# Tracing an antibody Fv interface through its mutations

The target was a peptidoglycan binding-like domain-containing protein from unclassified Candidatus Omnitrophota.

Target sequence, possibly a single domain: MSRIGQEASLDSQIGEVKQRLSVKQIQTALKNAGYFQGEVDGKMGKQTRQAIRDFQKANNLQVDGRVGKNTSKALLAYLENKVK

Starting Fv, numbered sequentially along each chain: VH: QVQLVQSGAEVKKPGSSVKVSCKASGGSFNHYIISWVRQAPGQGLEWMGWINLRFGITNYAQKFQGRVIITADESSNTAYMELNSLKSEDTAVYYCAKKGLRRGYYPKHERPDALDIWGQGTMVTVSS VL: DIVLTQTPLSLPVSLGDQASISCRSSQSVDDNGYDSEVHWYLQKPGQSPKLLIYKVSNRASGVPDRFSGSGSGTDFTLKISRVEAEDLGVYFCSQLSYNGQYTFGAGTKLELK

The predicted pose of the binder on its target:
Amino acid sequence: MSRIGQEASLDSQIGEVKQRLSVKQIQTALKNAGYFQGEVDGKMGKQTRQAIRDFQKANNLQVDGRVGKNTSKALLAYLENKVK
Amino acid sequence: QVQLVQSGAEVKKPGSSVKVSCKASGGSFNHYIISWVRQAPGQGLEWMGWINLRFGITNYAQKFQGRVIITADESSNTAYMELNSLKSEDTAVYYCAKKGLRRGYYPKHERPDALDIWGQGTMVTVSS
Amino acid sequence: DIVLTQTPLSLPVSLGDQASISCRSSQSVDDNGYDSEVHWYLQKPGQSPKLLIYKVSNRASGVPDRFSGSGSGTDFTLKISRVEAEDLGVYFCSQLSYNGQYTFGAGTKLELK
């Protein structure tokens, strides 16, 4: 899974529809946001999908467990703070 | 305590646009989800759309898609609703309202999806 | 999407009466393992709507205990155990659907006989 866009700010890349977050990036963002407690293993398992739905619910996003355009935009805010 | 104070009444001609403001005081504006809801005279409540301020994401009711634009200015703690191509049927009181804040240890706890604080409303009259 | 049907549309009462207002959704509102998200608002004459009950049965701050909410699935009810003059106005149920959109019932006007 490649990085989303160039070296520059992740916010500047959100407007490019071809950008997709890797599963590891999704898990990292969800962990930073407090929705995922599992290992960042790059596997889209049940715990990861449930964390996506919980995140979507909390933010009025469509609760479908899919990381589409709006969910990606919201998750990107949690990648710029770097994973600890 | 959060308050939402809206701009004053407006009288508009058909085909024009209106932009209603909603200024928040108190609380953490940049974390709000602000909805716009209108009420035509003698009618019920009609949700128009919301903006999730933290992420700059909007969602619009199908009826208003293409005519409504919801924006915000964090420096002034103000959300805006612009409705274009006005018709007489758009005569209504326009409310802003915010979603309740999360409670609990992590964001995982459900926020009430209810609109817990409402502005005073802005009457928009569209007259031919 | 989800349609909320309120009955009755008009509810004439005497002060001191019990009152009951129904809200029926066209689809269950408790999908995906989450609690039902049906809420109730009161709009008094000349005022903005105000939240009364959130998540079916939880009273908002400052709402007297004569107001209660109940229901599940598609059927939800707001009850007032003893109507007071300050309770008069229009009651709306609402919900936030899983596609992130709010809907409202048409309203029930609580008014004196």

Every structure and binding effect described here was predicted by a computational model, and none was measured.

## Variant 1

Heavy R54F, R102Q and P107M with light N99L ranked worse than the starting design, which remained the current lead. Heavy F54 still lay against target Y78 and reached target K82, but could not keep the arginine's hydrogen bond to Y78. Heavy Q102 hydrogen-bonded to target Y35 and light L99 met target Q62, while light Y98 lost its packing on target V63. The losses may have outweighed the gains.

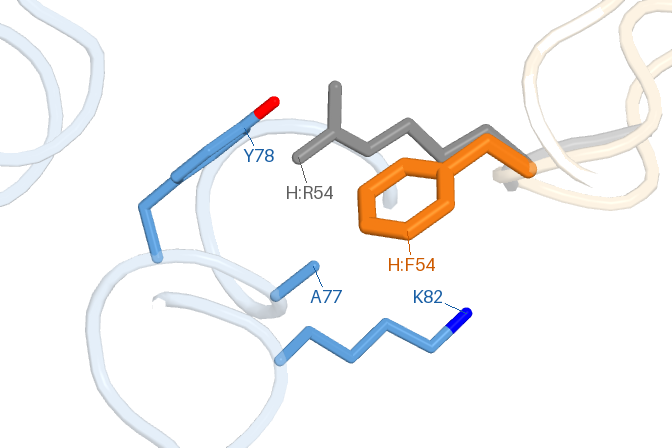
Heavy R54F near target A77, Y78 and K82, with the old side chain gray, the new one orange and the target residues blue. In every panel, a dashed line is a polar contact in that particular model; the text counts only contacts that most of the models share.

## Variant 2

With heavy K108S and R111Y plus light N32Y and E37Y, predicted affinity fell. In CDR-L1, light Y32 gained contacts with target R53, V63 and D64, but replacing light E37 removed a salt bridge to target K57. Neither heavy position engaged the target, so the lost charge pair was a plausible cause.

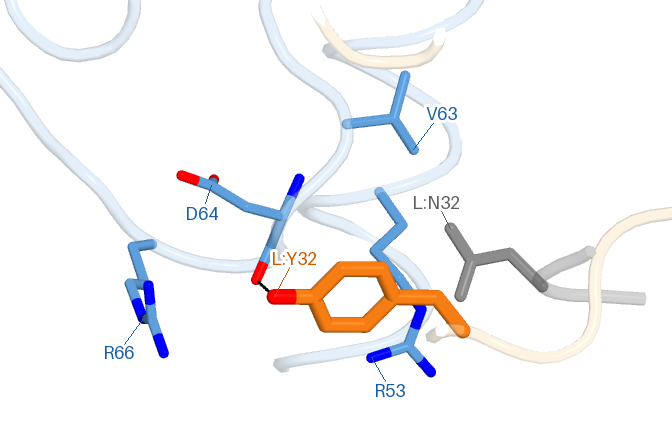
Light N32Y beside target R53, V63, D64 and R66.

## Variant 3

Heavy F55Y and K108I with light Y98V were predicted to be harmful. In CDR-H2, heavy Y55 stayed on target N59, A74, A77 and Y78, even adding a hydrogen bond to Y78. Light V98 kept the backbone hydrogen bond to target V63 but gave up the packing. A hydroxyl may have suited the largely nonpolar site around heavy 55 poorly, though the contacts did not settle this.

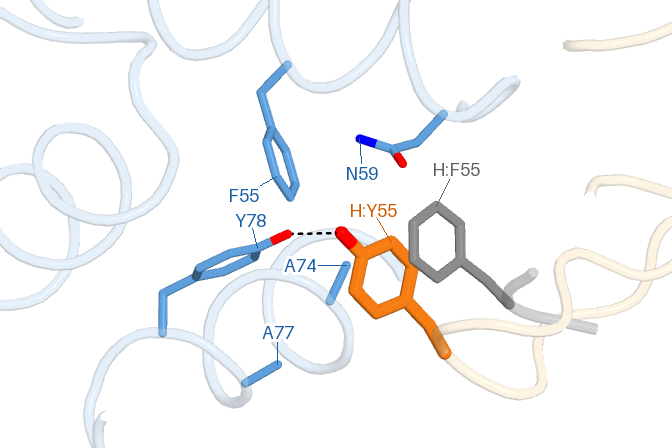
Heavy F55Y among target F55, N59, A74, A77 and Y78.

## Variant 4

The variant carrying heavy Y105L, Y106G and P112T with light Y98S was predicted to bind better and became the current lead. Light S98 shed the ring's packing on target V63 but preserved the hydrogen bond, which needs only main-chain atoms. In CDR-H3, heavy G106 just brushed target A33 and Y35.

New hydrogen bonds appeared elsewhere, from heavy K99 to the backbone of target K57 and from light Y102 to target N60. Removing bulky rings and a proline may have let the loops settle more comfortably.

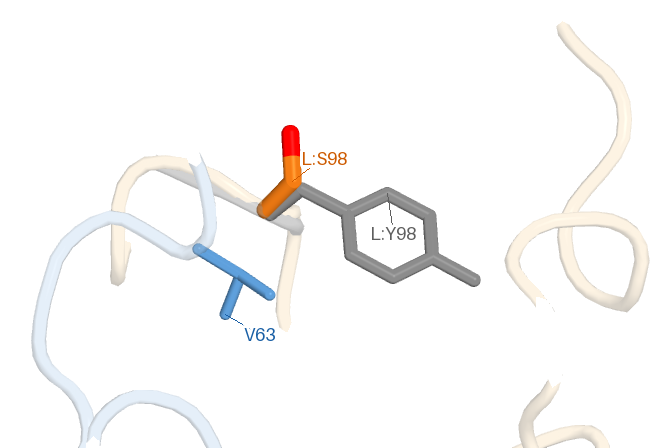
Light Y98S next to target V63.

## Variant 5

Heavy G106N with light Y34W, E37D and L96V ranked far worse than the current lead. The model could not place this variant reliably. In the lead, light Y34 had hydrogen-bonded to target Q50, D54 and the R53 and D54 backbone, while light L96 rested on target N60. Tryptophan lacks the phenolic hydroxyl and valine has less reach than leucine, so both sites could have suffered.

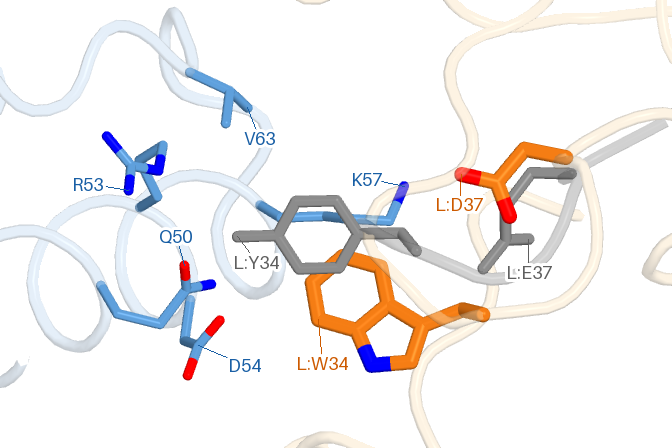
Light Y34W and E37D, overlaid on the earlier design's pose, with target Q50, R53, D54, K57 and V63.

## Variant 6

Heavy I33F, F55P and L105W were expected to reduce affinity sharply. No dependable binding mode emerged. Heavy I33 had sat against target N59 and N60, and heavy F55 had covered target F55, N59, A74, A77 and Y78. Proline offers much less surface and constrains the backbone, making it a reasonable suspect.

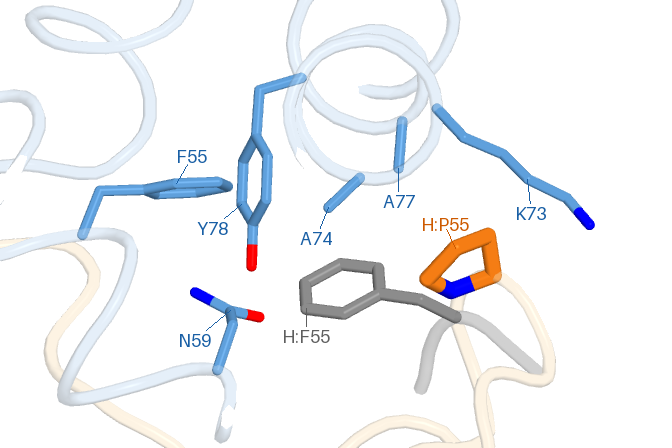
Heavy F55P facing target F55, N59, K73, A74, A77 and Y78.

## Variant 7

With heavy G56D, R103K and E110Y plus light N32Y, predicted affinity rose, and all four were carried forward. Light Y32 laid its ring against target R53 and V63, where the asparagine had made no lasting contact. Heavy D56 kept the backbone hydrogen bond to target K73 and heavy Y110 grazed target K57, although light Y102 lost its bond to target N60.

Tyrosine suits both an arginine's flat face and a valine's methyl groups. Its benefit may have been masked by the accompanying mutations in variant 2.

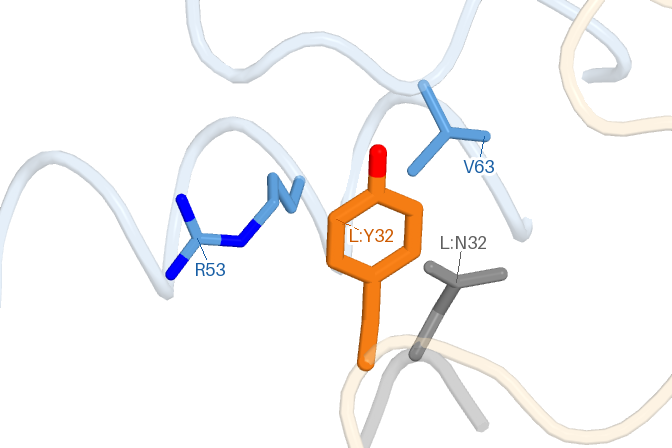
Light N32Y alongside target R53 and V63.

## Variant 8

Heavy I57S and K108L with light L96H and S98V were predicted to bind far worse. The resulting complex was too uncertain to interpret. Heavy I57 had contacted target L61, N70 and K73, and heavy K108 had lain along target A33, G34 and Y35. Putting polar residues at heavy 57 and light 96 probably sacrificed useful packing.

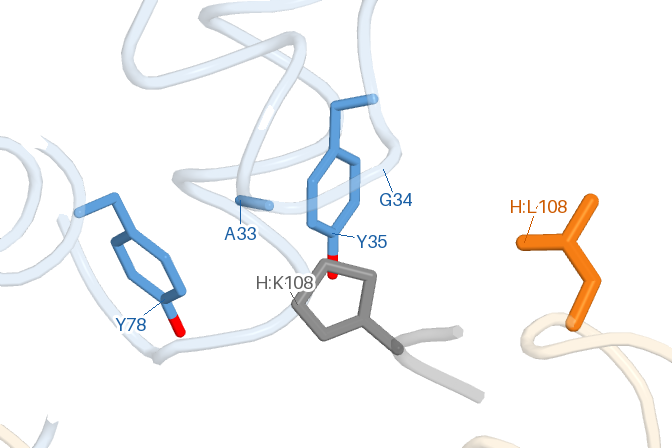
Heavy K108L, overlaid on the earlier design's pose, near target A33, G34, Y35 and Y78.

## Variant 9

For heavy I33F with light E37I, L96F and S98A, predicted affinity fell steeply. The model found no convincing placement. Heavy I33 and light L96 had both touched target N60, so two phenyl rings may have crowded that residue. Light E37I also removed the negative charge near target K57.

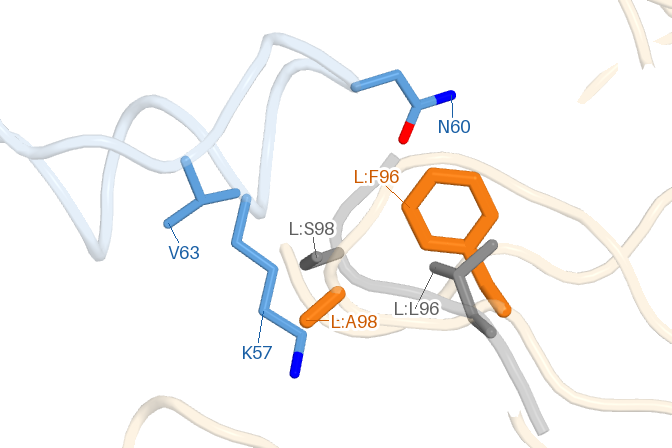
Light S98A and L96F with target K57, N60 and V63.

## Variant 10

Heavy F55R and P107A with light Y34R and N99K were predicted to be very harmful. The binding orientation was left unresolved. Arginine replaced both the heavy-chain ring on target A74, A77 and Y78 and the light-chain ring on target D54 and K57. Beyond the loss of aromatic packing, added positive charge near target R53 and K57 may have been unfavorable.

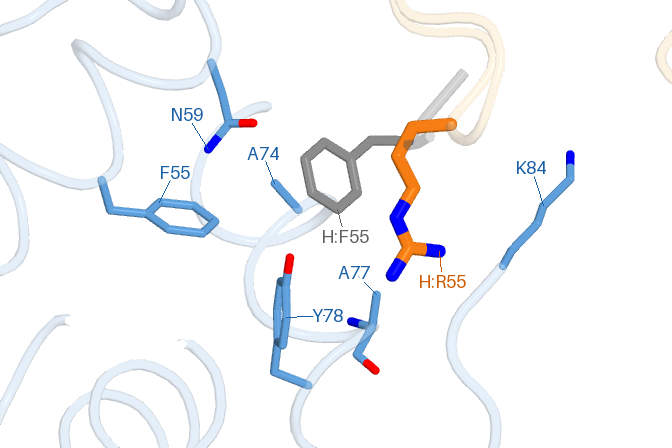
Heavy F55R, overlaid on the earlier design's pose, among target F55, N59, A74, A77, Y78 and K84.

## Variant 11

Heavy R54K, F55I and Y110W with light Y34F ranked much worse. Light F34 still packed against target D54 and K57, but the tyrosine's hydrogen bonds were gone. Heavy I55 touched target N59, L61 and A74 without reaching A77 or Y78, and heavy K54 lost the hydrogen bond to target Y78. Conservative changes had thus eroded contacts on both chains, and their costs could not be separated.

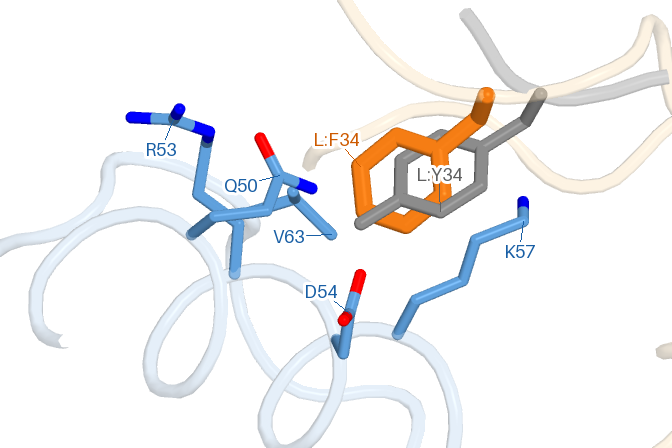
Light Y34F beside target Q50, R53, D54, K57 and V63.

## Variant 12

Combining heavy W50F and R54F with light Y34L was expected to reduce affinity greatly. Light L34 made no persistent contact, forfeiting the tyrosine's network around target D54. Heavy F50 remained on target N60, while heavy F54 exchanged a hydrogen bond to target Y78 for packing on target V83. The missing tyrosine seemed the likeliest cause.

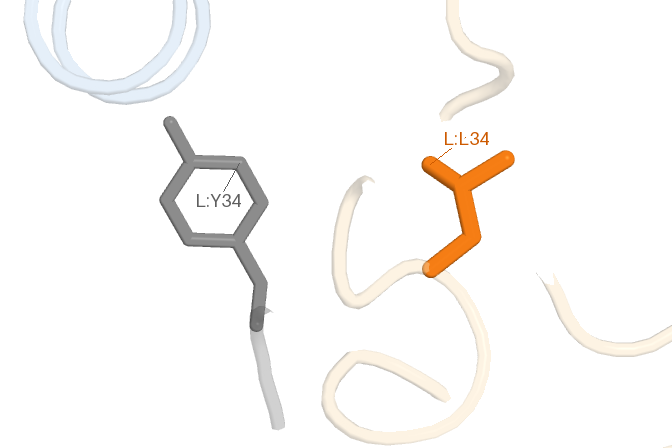
Light Y34L, with the old binder overlaid on the new pose and no target residue near enough to draw.

## Variant 13

Heavy N52Y with light Y34L, L96Y and S98A was predicted to bind much worse. The model gave no trustworthy arrangement. Heavy N52 had hydrogen-bonded to the backbone of target N59, and light L96 had abutted target N60. Tyrosines were perhaps too large for these sites, compounding the removal of light Y34.

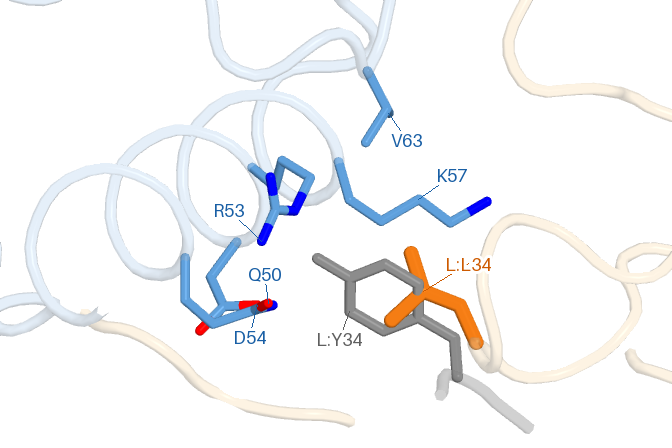
Light Y34L with target Q50, R53, D54, K57 and V63.

## Variant 14

Heavy R111T with light Y32N and E37L ranked worse. Restoring asparagine at light 32 traded packing on target R53 and V63 for a hydrogen bond to the V63 backbone. Light L37 lost a marginal contact with target K57, and heavy 111 stayed off the interface. This supported a useful role for light Y32, without isolating it.

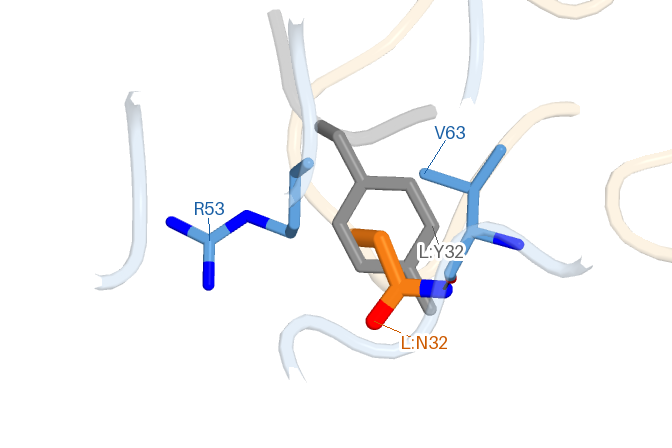
Light Y32N next to target R53 and V63.

## Variant 15

With light E37D, L96F and S98M, predicted affinity fell sharply. The contacts did not explain it: light D37 formed a salt bridge with target K57, light F96 stayed on target N60, and light M98 added packing to its backbone bond with target V63. Since every variant replacing light L96 had fared badly, leucine's particular shape may have mattered.

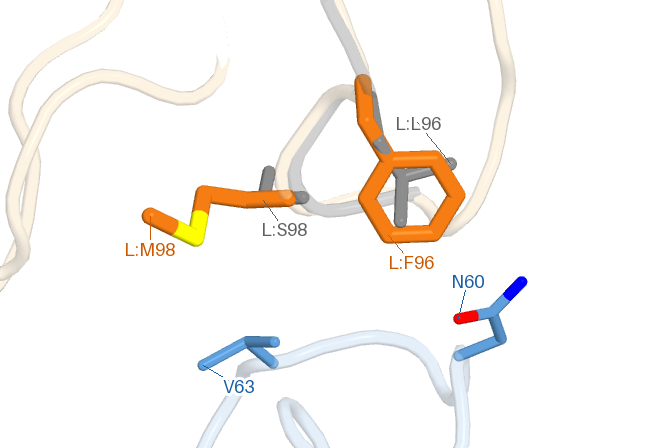
Light S98M and L96F near target N60 and V63.

## Variant 16

Heavy R102P with light N99S and Q101R was expected to enhance affinity, and this variant became the current lead. The new residues did little directly. Heavy P102 skimmed target Y35 and A58, light S99 remained at the edge of target Q62, and light R101 had no stable partner.

Elsewhere, heavy L101 settled on target N59, heavy N30 met target K84, and heavy H31 hydrogen-bonded to that lysine's backbone. Proline may have favored a better-fitting CDR-H3 conformation, though the light mutations could also have contributed.

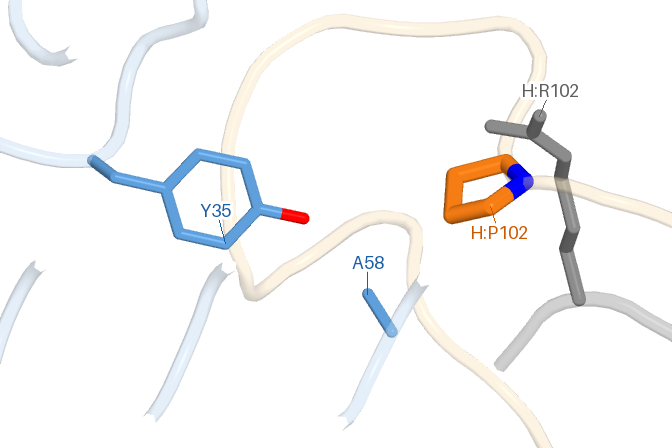
Heavy R102P near target Y35 and A58, with the old binder overlaid on the new pose.

## Variant 17

Heavy W50L, D56S and I57M with light Y102A ranked far worse. Light A102 could not make the hydrogen bond to target N60 that tyrosine had regained in the current lead. Heavy S56 lost the backbone bond to target K73, and heavy M57 no longer reached target L61. Heavy L50 still touched target N60, but heavy N30, H31 and E74 lost their interactions with target K84. New contacts elsewhere apparently did not compensate.

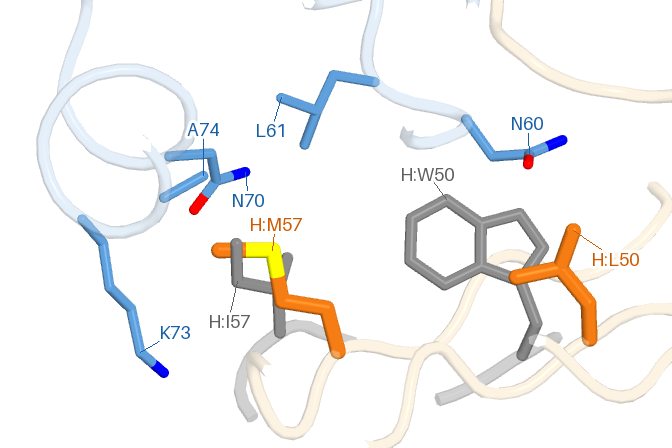
Heavy I57M and W50L among target N60, L61, N70, K73 and A74.

## The resulting design and what the predictions favored

Variant 16 was the best overall and was predicted to bind far better than the start. It carried heavy G56D, R102P, R103K, Y105L, Y106G, E110Y and P112T, with light N32Y, Y98S, N99S and Q101R.

Final sequence: VH: QVQLVQSGAEVKKPGSSVKVSCKASGGSFNHYIISWVRQAPGQGLEWMGWINLRFDITNYAQKFQGRVIITADESSNTAYMELNSLKSEDTAVYYCAKKGLPKGLGPKHYRTDALDIWGQGTMVTVSS VL: DIVLTQTPLSLPVSLGDQASISCRSSQSVDDYGYDSEVHWYLQKPGQSPKLLIYKVSNRASGVPDRFSGSGSGTDFTLKISRVEAEDLGVYFCSQLSSSGRYTFGAGTKLELK

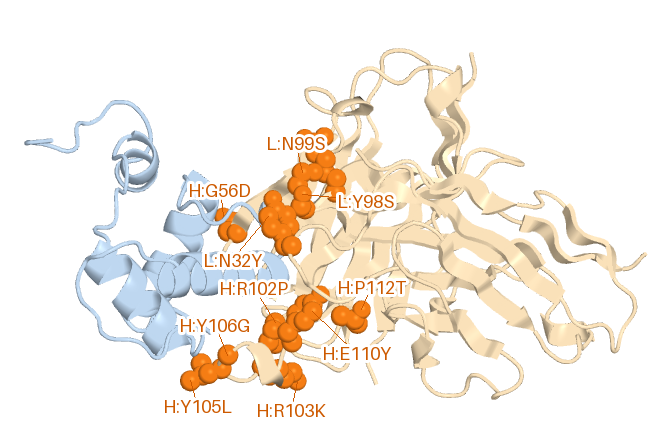
The final complex, with the target pale blue, the binder pale orange and side chains that differ from the start as orange spheres.

The confidently modelled interface centered on target N59 and N60. The predictions favored keeping heavy I33, heavy W50 and light L96 for nonpolar packing there, with heavy N52, heavy K99 and light Y102 supplying hydrogen bonds. On one flank, they favored phenylalanine at heavy 55 against target A74, A77 and Y78, and isoleucine at heavy 57 against target L61. On the other, they favored tyrosines at light 32 and 34 around target R53, D54 and V63, and glutamate at light 37 opposite target K57. Serine sufficed at light 98, which bound through its backbone.

Because mutations always came in groups, these preferences remained inferences. Gains accompanied changes to CDR-H3 and the rim that left the core residues intact. The predictions argued against resizing the side chains around target N60, replacing heavy F55 or light E37, and removing the hydroxyl of light Y34.